The target was a 4Fe-4S ferredoxin-type domain-containing protein from Sutterellaceae.

Target sequence: MENHKKLAHLLDVTQCVGCSACIVACAQTNYPDMLNAENTGWESLPANIRRVSAELARRPVELLVQCQQCENAPCITVCPFGANSHDPETGQVKTDPSRCVGCGYCVTACPYDARWMHPKTGLPVKCMGKGCESLLKAGKDPACVAACPASARAFGDINDPSSAISQRLQHGRSERLMPQKGTRPNFFVVVNK

The starting binder was a 63-residue minibinder: GSYPSNTPEGRRLARRLVREIRELASQLPNVSMEKLDVMLDTMDPDELEEVRRRIIRKLEEMQ

Folding the sequences together gives this model.
């Protein structure tokens, strides 16, 4: 019997130092053609990860988050053109550009603000970008995981109990963002051990 | 230029745009008209005009 993967992300806020190395790596890996030698500012980098402020476990927390790869994804549900769907092999949300008209409705529907409109293609983009998809095909971690100096991030198959992400989920208490929205995110925030 | 959606002029323009969008979208494969109607109901005339232009562009790509 074949088992399909369920790819997920982990961010450990007890280890994260807030340095934004993940944002820089995401921009360099997924949007190299949008980087400008004259634009050295970090606050406007084209990246799929954003800094947000949230309250977890009754305390303020700075989070560096991206698409939650939701099992019950509003971006899939709302699209009248059938452009968004789950990849049956990985569970990740994918957009088919041949069906997409670029209307931005899925961007509006995402409660995590994880999608944005690419200014050149007019298409919605999010984590996992094309550069990181190539890294995964080559057996490598996504750029944000590889770049984290505090090892605060993990990515992998949570259906595989031996995976690094599964081991880390077993050893800490994790939460999901906005559980009341019913989206069932595949992005886990470790808030303590 | 936009019309406020809550004026008679804005509502008439919005109804015209929705009608045109539905007609254009019916020429695309595999469109859910039910979901399309829900989406369009959330939009003001400027947003509707942008959707219309994008559907026209997609149809042109098919030709």
């Amino acid at each position: 019997m074949e088992n399909h993967k369920k790819l997920a992300h982990l961010l450990d806020v007890t280890q994260c130092v807030g340095c934004s190395a993940c944002i820089v790596a995401c921009a360099q890996t997924n949007y190299p053609d949008m980087l400008n030698a004259e634009n050295t500012g970090w606050e406007s980098l084209p990246a799929n990860i954003r800094r947000v402020s949230a309250e977890l476990a009754r305390r303020p927390v700075e989070l560096l988050v991206q698409c939650q790869q939701c099992e019950n994804a509003p971006c899939i549900t709302v699209c009248p053109f059938g452009a968004n769907s789950h990849d049956p092999e990985t569970g990740q949300v994918k957009t088919d550009p041949s069906r997409c008209v670029g209307c931005g409705y899925c961007v509006t529907a995402c409660p995590y603000d994880a999608r944005w409109m690419h200014p050149k293609t007019g298409l919605p983009v999010k984590c996992m970008g094309k550069g990181c998809e190539s890294l995964l095909k080559a057996g490598k971690d996504p750029a944000c995981v590889a770049a984290c100096p505090a090892s605060a991030r993990a990515f992998g198959d949570i259906n595989d109990p031996s995976s690094a992400i599964s081991q880390r989920l077993q050893h800490g208490r994790s939460e999901r963002l906005m559980p009341q929205k019913g989206t069932r995110p595949n992005f886990f925030v470790v808030v303590n051990k | 230029g936009s019309y406020p959606s809550n004026t008679p002029e804005g509502r008439r323009l919005a109804r015209r745009l929705v009608r045109e969008i539905r007609e254009l979208a019916s020429q695309l494969p595999n469109v859910s008209m039910e979901k399309l109607d829900v989406m369009l109901d959330t939009m003001d005339p400027d947003e509707l005009e942008e959707v219309r232009r994008r559907i026209i562009r997609k149809l042109e790509e098919m030709q």

The site on the target consisted mostly of two loop segments, Cys79 to Phe81 and Pro97 to Cys103, bordered by the helical residues Thr77, Val78 and Tyr105. All structures and binding outcomes here were predicted by computer, and none was measured.

At the start, binder residues Leu28, Val31 and Ile55 lay against target Phe81, while Lys35, Leu36 and Met39 gathered around target Pro80. Binder Arg54 and Lys58 reached the other loop, near target Val101. Each round made one or more swaps in the best design so far, called the reference.

## Round 1: position 58

Alanine in place of Lys58 was predicted to hurt binding. The lysine, in the binder's third helix, had hydrogen-bonded to the backbone of target Pro97 and Cys100 and rested against Val101. The variant could not be placed with confidence. A methyl group has neither lysine's reach nor its amine, which probably explained the loss.

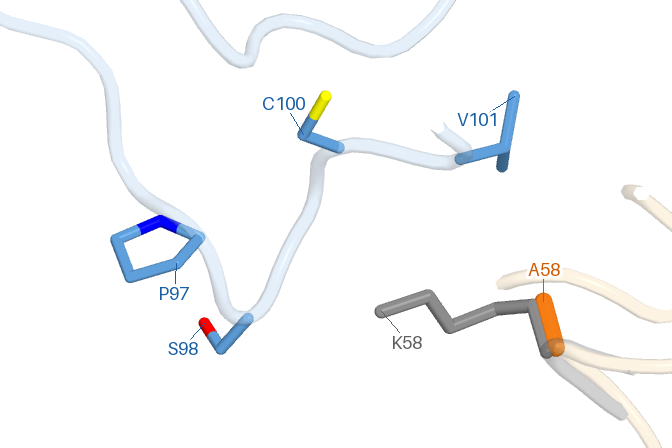
Alanine in place of Lys58, overlaid on the earlier pose, with the old side chain gray, the new one orange, and target Pro97, Ser98, Cys100 and Val101 blue. These views use one predicted model apiece and draw its polar contacts as dashes; the text counts only contacts that most of the models share.

## Round 2: positions 31, 36 and 54

Had the binder taken methionine in place of Val31, asparagine in place of Leu36 and glutamine in place of Arg54, the expected result would have been a large loss of binding. Val31 had touched target Phe81, and Leu36 target Pro80. Arg54 had lain along target Val101 and Gly102, hydrogen-bonding to the backbone of Gly102 and Gly122. No reliable pose emerged. A polar amide may have suited the proline ring poorly, but blame could not be assigned to one swap.

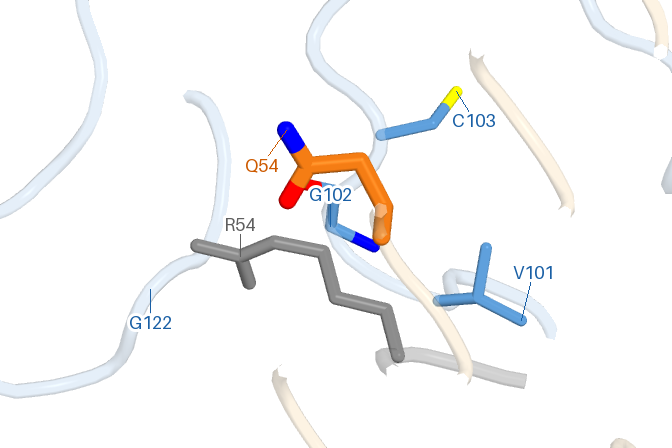
Glutamine in place of Arg54, with target Val101, Gly102, Cys103 and Gly122.

## Round 3: positions 35, 36 and 58

With phenylalanine in place of Lys35, serine in place of Leu36 and leucine in place of Lys58, predicted affinity fell far below the reference. The binder's placement became uncertain. The swaps removed the amines that had bonded to the target backbone at Thr77, Pro97 and Cys100, along with a leucine covering Pro80. Losing Lys58 plausibly contributed, as in round 1.

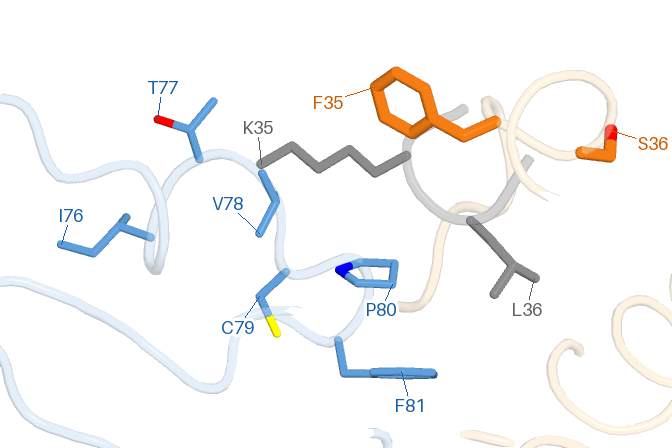
Phenylalanine in place of Lys35 and serine in place of Leu36, overlaid on the earlier pose beside target Ile76 through Phe81.

## Round 4: positions 35 and 39

As for aspartate in place of Lys35 and alanine in place of Met39, modelled binding suffered badly. Both original residues had reached from the second helix to target Pro80, and the methionine had also met target Tyr105. Shorter side chains may have left this patch uncovered, and aspartate could not donate lysine's hydrogen bond, though there was no trustworthy pose to confirm either idea.

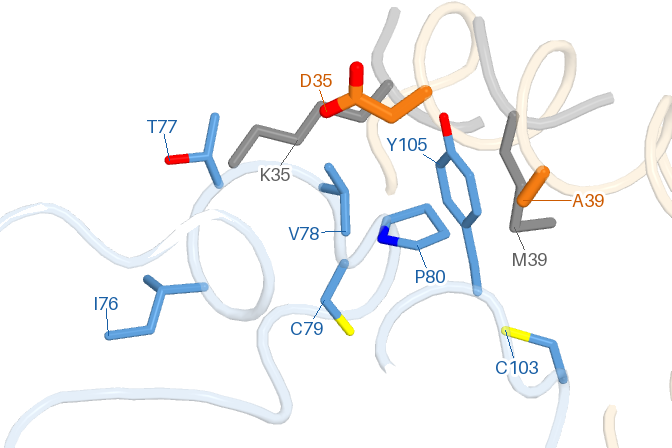
Aspartate in place of Lys35 and alanine in place of Met39, near target Thr77, Pro80 and Tyr105.

## Round 5: positions 32 and 39

Computed against the reference, alanine in place of Ser32 with phenylalanine in place of Met39 came out strongly negative for binding. Ser32 had hydrogen-bonded to target Pro80 backbone to backbone, which alanine could in principle also do. The complex was too uncertain to interpret. A rigid ring may have fitted worse than flexible methionine against target Pro80 and Tyr105, or the binder's loop may have needed serine for its shape.

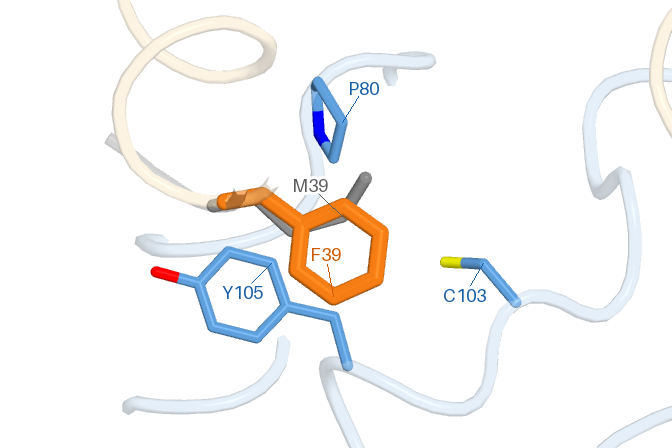
Phenylalanine in place of Met39, with target Pro80, Cys103 and Tyr105.

## Round 6: position 36

The call for tyrosine in place of Leu36 was that predicted binding went sharply down. Leucine had sat against target Pro80, whereas the tyrosine variant found no convincing position. Together with the less direct evidence from asparagine and serine, this suggested a spot suited to a medium-sized aliphatic side chain.

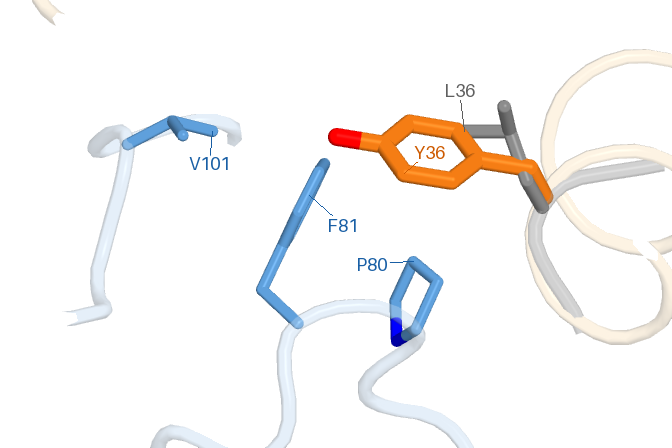
Tyrosine in place of Leu36, overlaid on the earlier pose beside target Pro80, Phe81 and Val101.

## Round 7: positions 28 and 54

Histidine in place of Leu28 plus asparagine in place of Arg54 greatly hurt predicted binding. Leu28 had helped cover target Phe81, and Arg54 had stretched along target Val101 and Gly102. The new contacts could not be read reliably, but either swap might have cost nonpolar contact. The starting design remained the reference.

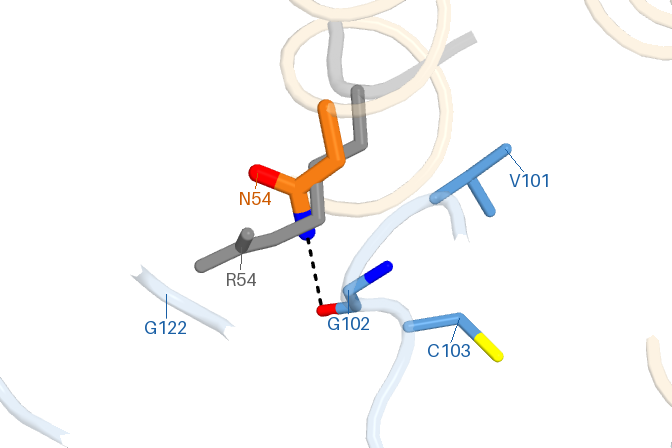
Asparagine in place of Arg54, with target Val101, Gly102, Cys103 and Gly122.

## Round 8: positions 3 and 54

When the binder took leucine in place of Tyr3 and leucine in place of Arg54, the result was a large improvement in predicted binding. Position 3 had no lasting contact with the target before or after. Leu54 gave up arginine's hydrogen bonds and settled against target Val101 and Cys103. A better match to this nonpolar patch seemed the likelier cause, although the swaps were not separated. Both were carried into the new reference.

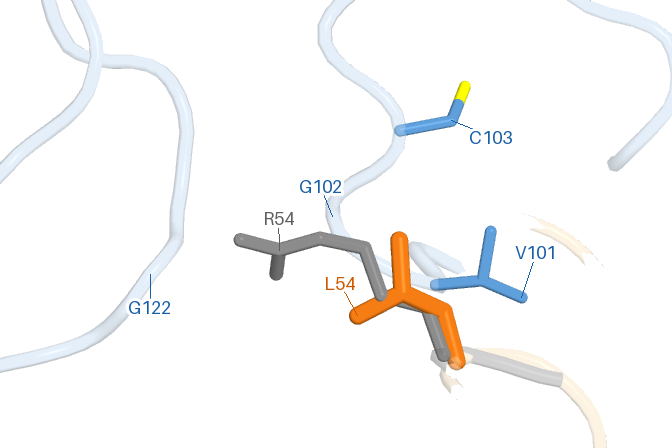
Leucine in place of Arg54, with target Val101, Gly102, Cys103 and Gly122.

## Round 9: position 42

With tyrosine in place of Thr42, computed affinity diminished relative to the reference. Threonine had only grazed target Tyr105, and the larger ring formed no persistent contact. So small a change in contacts did not clearly explain the loss, and the swap was dropped.

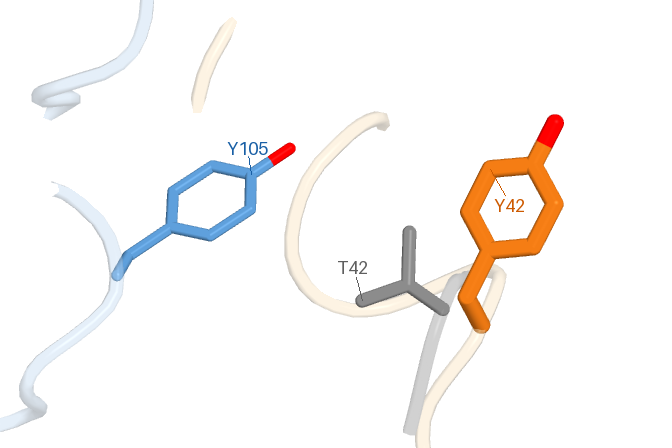
Tyrosine in place of Thr42, with target Tyr105.

## Round 10: positions 5, 30 and 42

As for asparagine in place of Ser5, glycine in place of Asn30 and alanine in place of Thr42, modelled binding was essentially unaffected. Asn30 had leaned on target Arg99. Glycine merely brushed target Pro80, Phe81 and Arg99, but neighbouring binder Pro29 gained a backbone hydrogen bond to Arg99. Position 5 stayed out of steady contact, and Ala42 lost the light touch on target Tyr105. Gains and losses may have cancelled, and the reference stood.

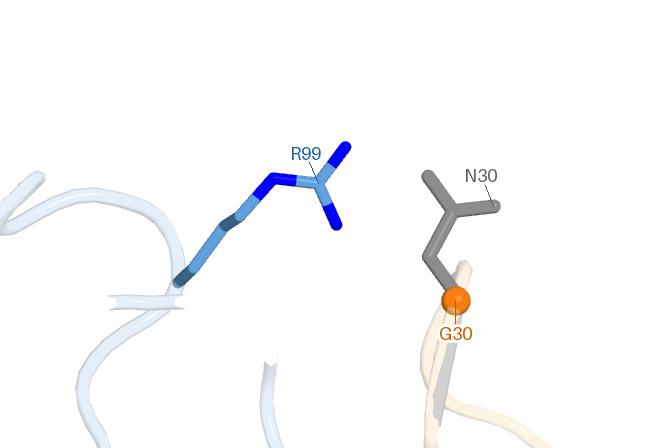
Glycine in place of Asn30, with target Arg99.

## Round 11: positions 5, 6 and 30

Computed against the reference, asparagine in place of Ser5, lysine in place of Asn6 and glycine in place of Asn30 came out positive for binding. Gly30 again made only glancing contacts, and the bond from binder Pro29 to target Arg99 reappeared, perhaps because glycine let the loop adjust. Positions 5 and 6 never engaged the target consistently. The difference from round 10 lay in adding Lys6 and keeping Thr42, and the contacts did not show which mattered. All three swaps joined the reference.

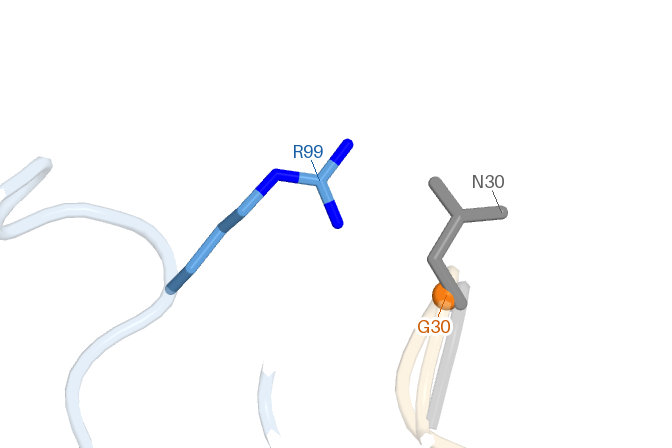
Glycine in place of Asn30, beside target Arg99.

## Round 12: position 38

The call for alanine in place of Val38 was that predicted binding went steeply down. Both side chains only skimmed target Tyr105, so the contacts offered no explanation. Valine, which was kept, may have supported nearby interface residues of the second helix.

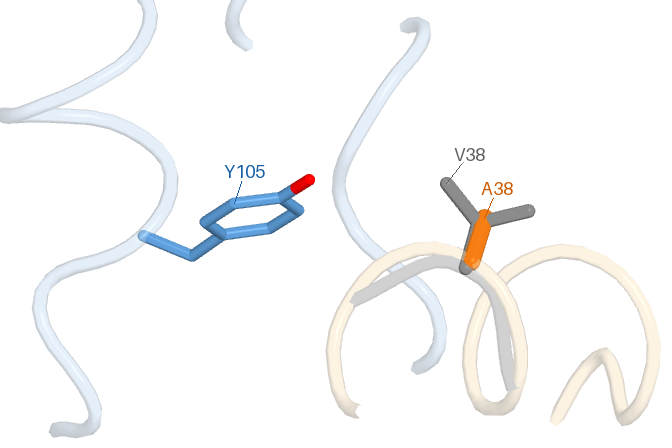
Alanine in place of Val38, with target Tyr105.

## Round 13: position 54

Histidine in place of Leu54 was predicted to hurt binding severely. Histidine still met target Val101 but touched Gly102 instead of Cys103, as arginine had. Binder Lys35 also lost its packing against target Thr77. This lone swap showed that position 54 mattered, probably through a nonpolar fit against Val101 and Cys103, and leucine stayed.

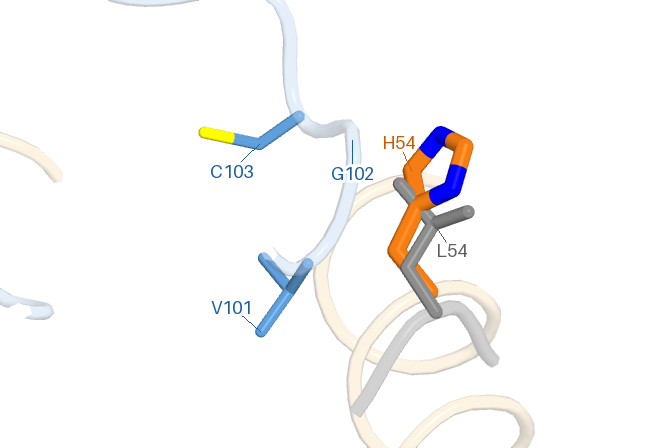
Histidine in place of Leu54, with target Val101, Gly102 and Cys103.

## Round 14: position 35

When the binder took leucine in place of Lys35, the result was an improvement in modelled binding. Lysine had lain against target Thr77 and Pro80 and hydrogen-bonded to the Thr77 backbone. Leucine kept only the Pro80 contact. The bond may not have repaid the cost of partly burying a charge beside the proline. This variant became the reference.

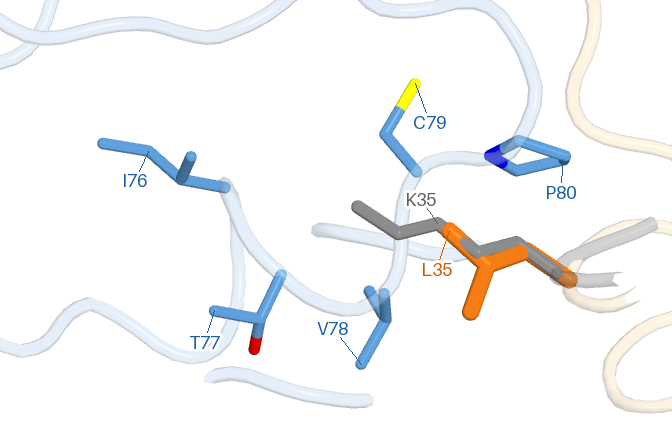
Leucine in place of Lys35, with target Ile76 through Pro80.

## Round 15: positions 35, 42 and 54

With lysine in place of Leu35, serine in place of Thr42 and arginine in place of Leu54, predicted affinity dropped far below the reference. The hydrogen bonds to the backbone of target Thr77 and Gly102 returned, and binder Leu36 gained contact with target Phe81, but position 54 lost target Cys103. Serine, like threonine, scarcely reached target Tyr105. The added contacts apparently did not make up for the two leucines, though a cost from serine could not be excluded. None of the swaps was kept.

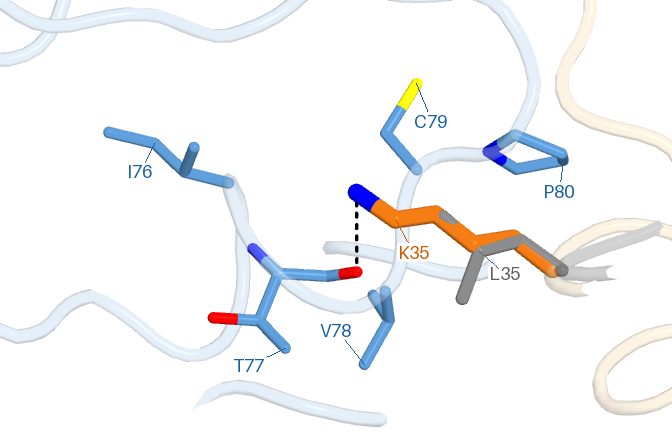
Lysine in place of Leu35, with target Ile76 through Pro80.

## The final design and what the predictions favored

The best design came from round 14: GSLPNKTPEGRRLARRLVREIRELASQLPGVSMELLDVMLDTMDPDELEEVRRLIIRKLEEMQ

It differed from the start by Leu3, Asn5, Lys6, Gly30, Leu35 and Leu54. Its predicted binding was far better, and its interface was modelled with confidence.

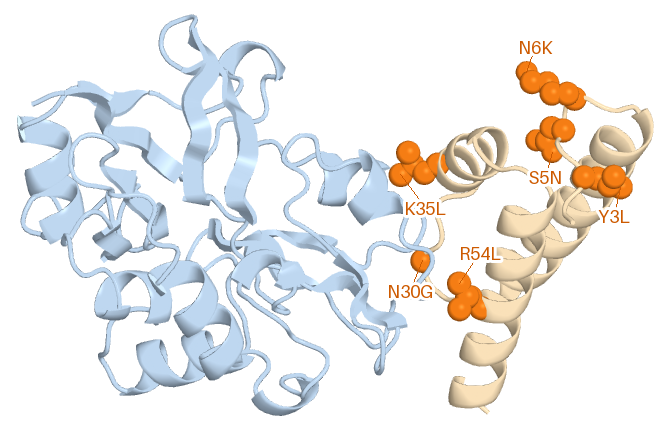
The final complex, with the target pale blue, the binder pale orange and the side chains that differ from the start as orange spheres.

The predictions favored nonpolar cover for target Pro80 and Phe81. Binder Leu28, Val31 and Ile55 met the phenylalanine, Leu35 and Leu36 met the proline, and flexible Met39 spanned both and target Tyr105. At binder position 54, they favored leucine against target Val101 and Cys103.

The polar contacts that lasted involved backbone atoms: binder Lys58 bonded to target Pro97 and Cys100, and binder Ser32 to target Pro80. At the binder's rim, the predictions favored keeping Val38 and Thr42 and accepted glycine at position 30.

The clearest swaps to avoid were tyrosine at 36 or 42, alanine at 38 or 58, and histidine at 54. Small polar residues at 36 and replacements for Met39 also fared badly, though only in combination with other swaps. Hydrogen bonds alone were a poor guide, since the predictions favored keeping them at position 58 but trading them for leucine at 35 and 54.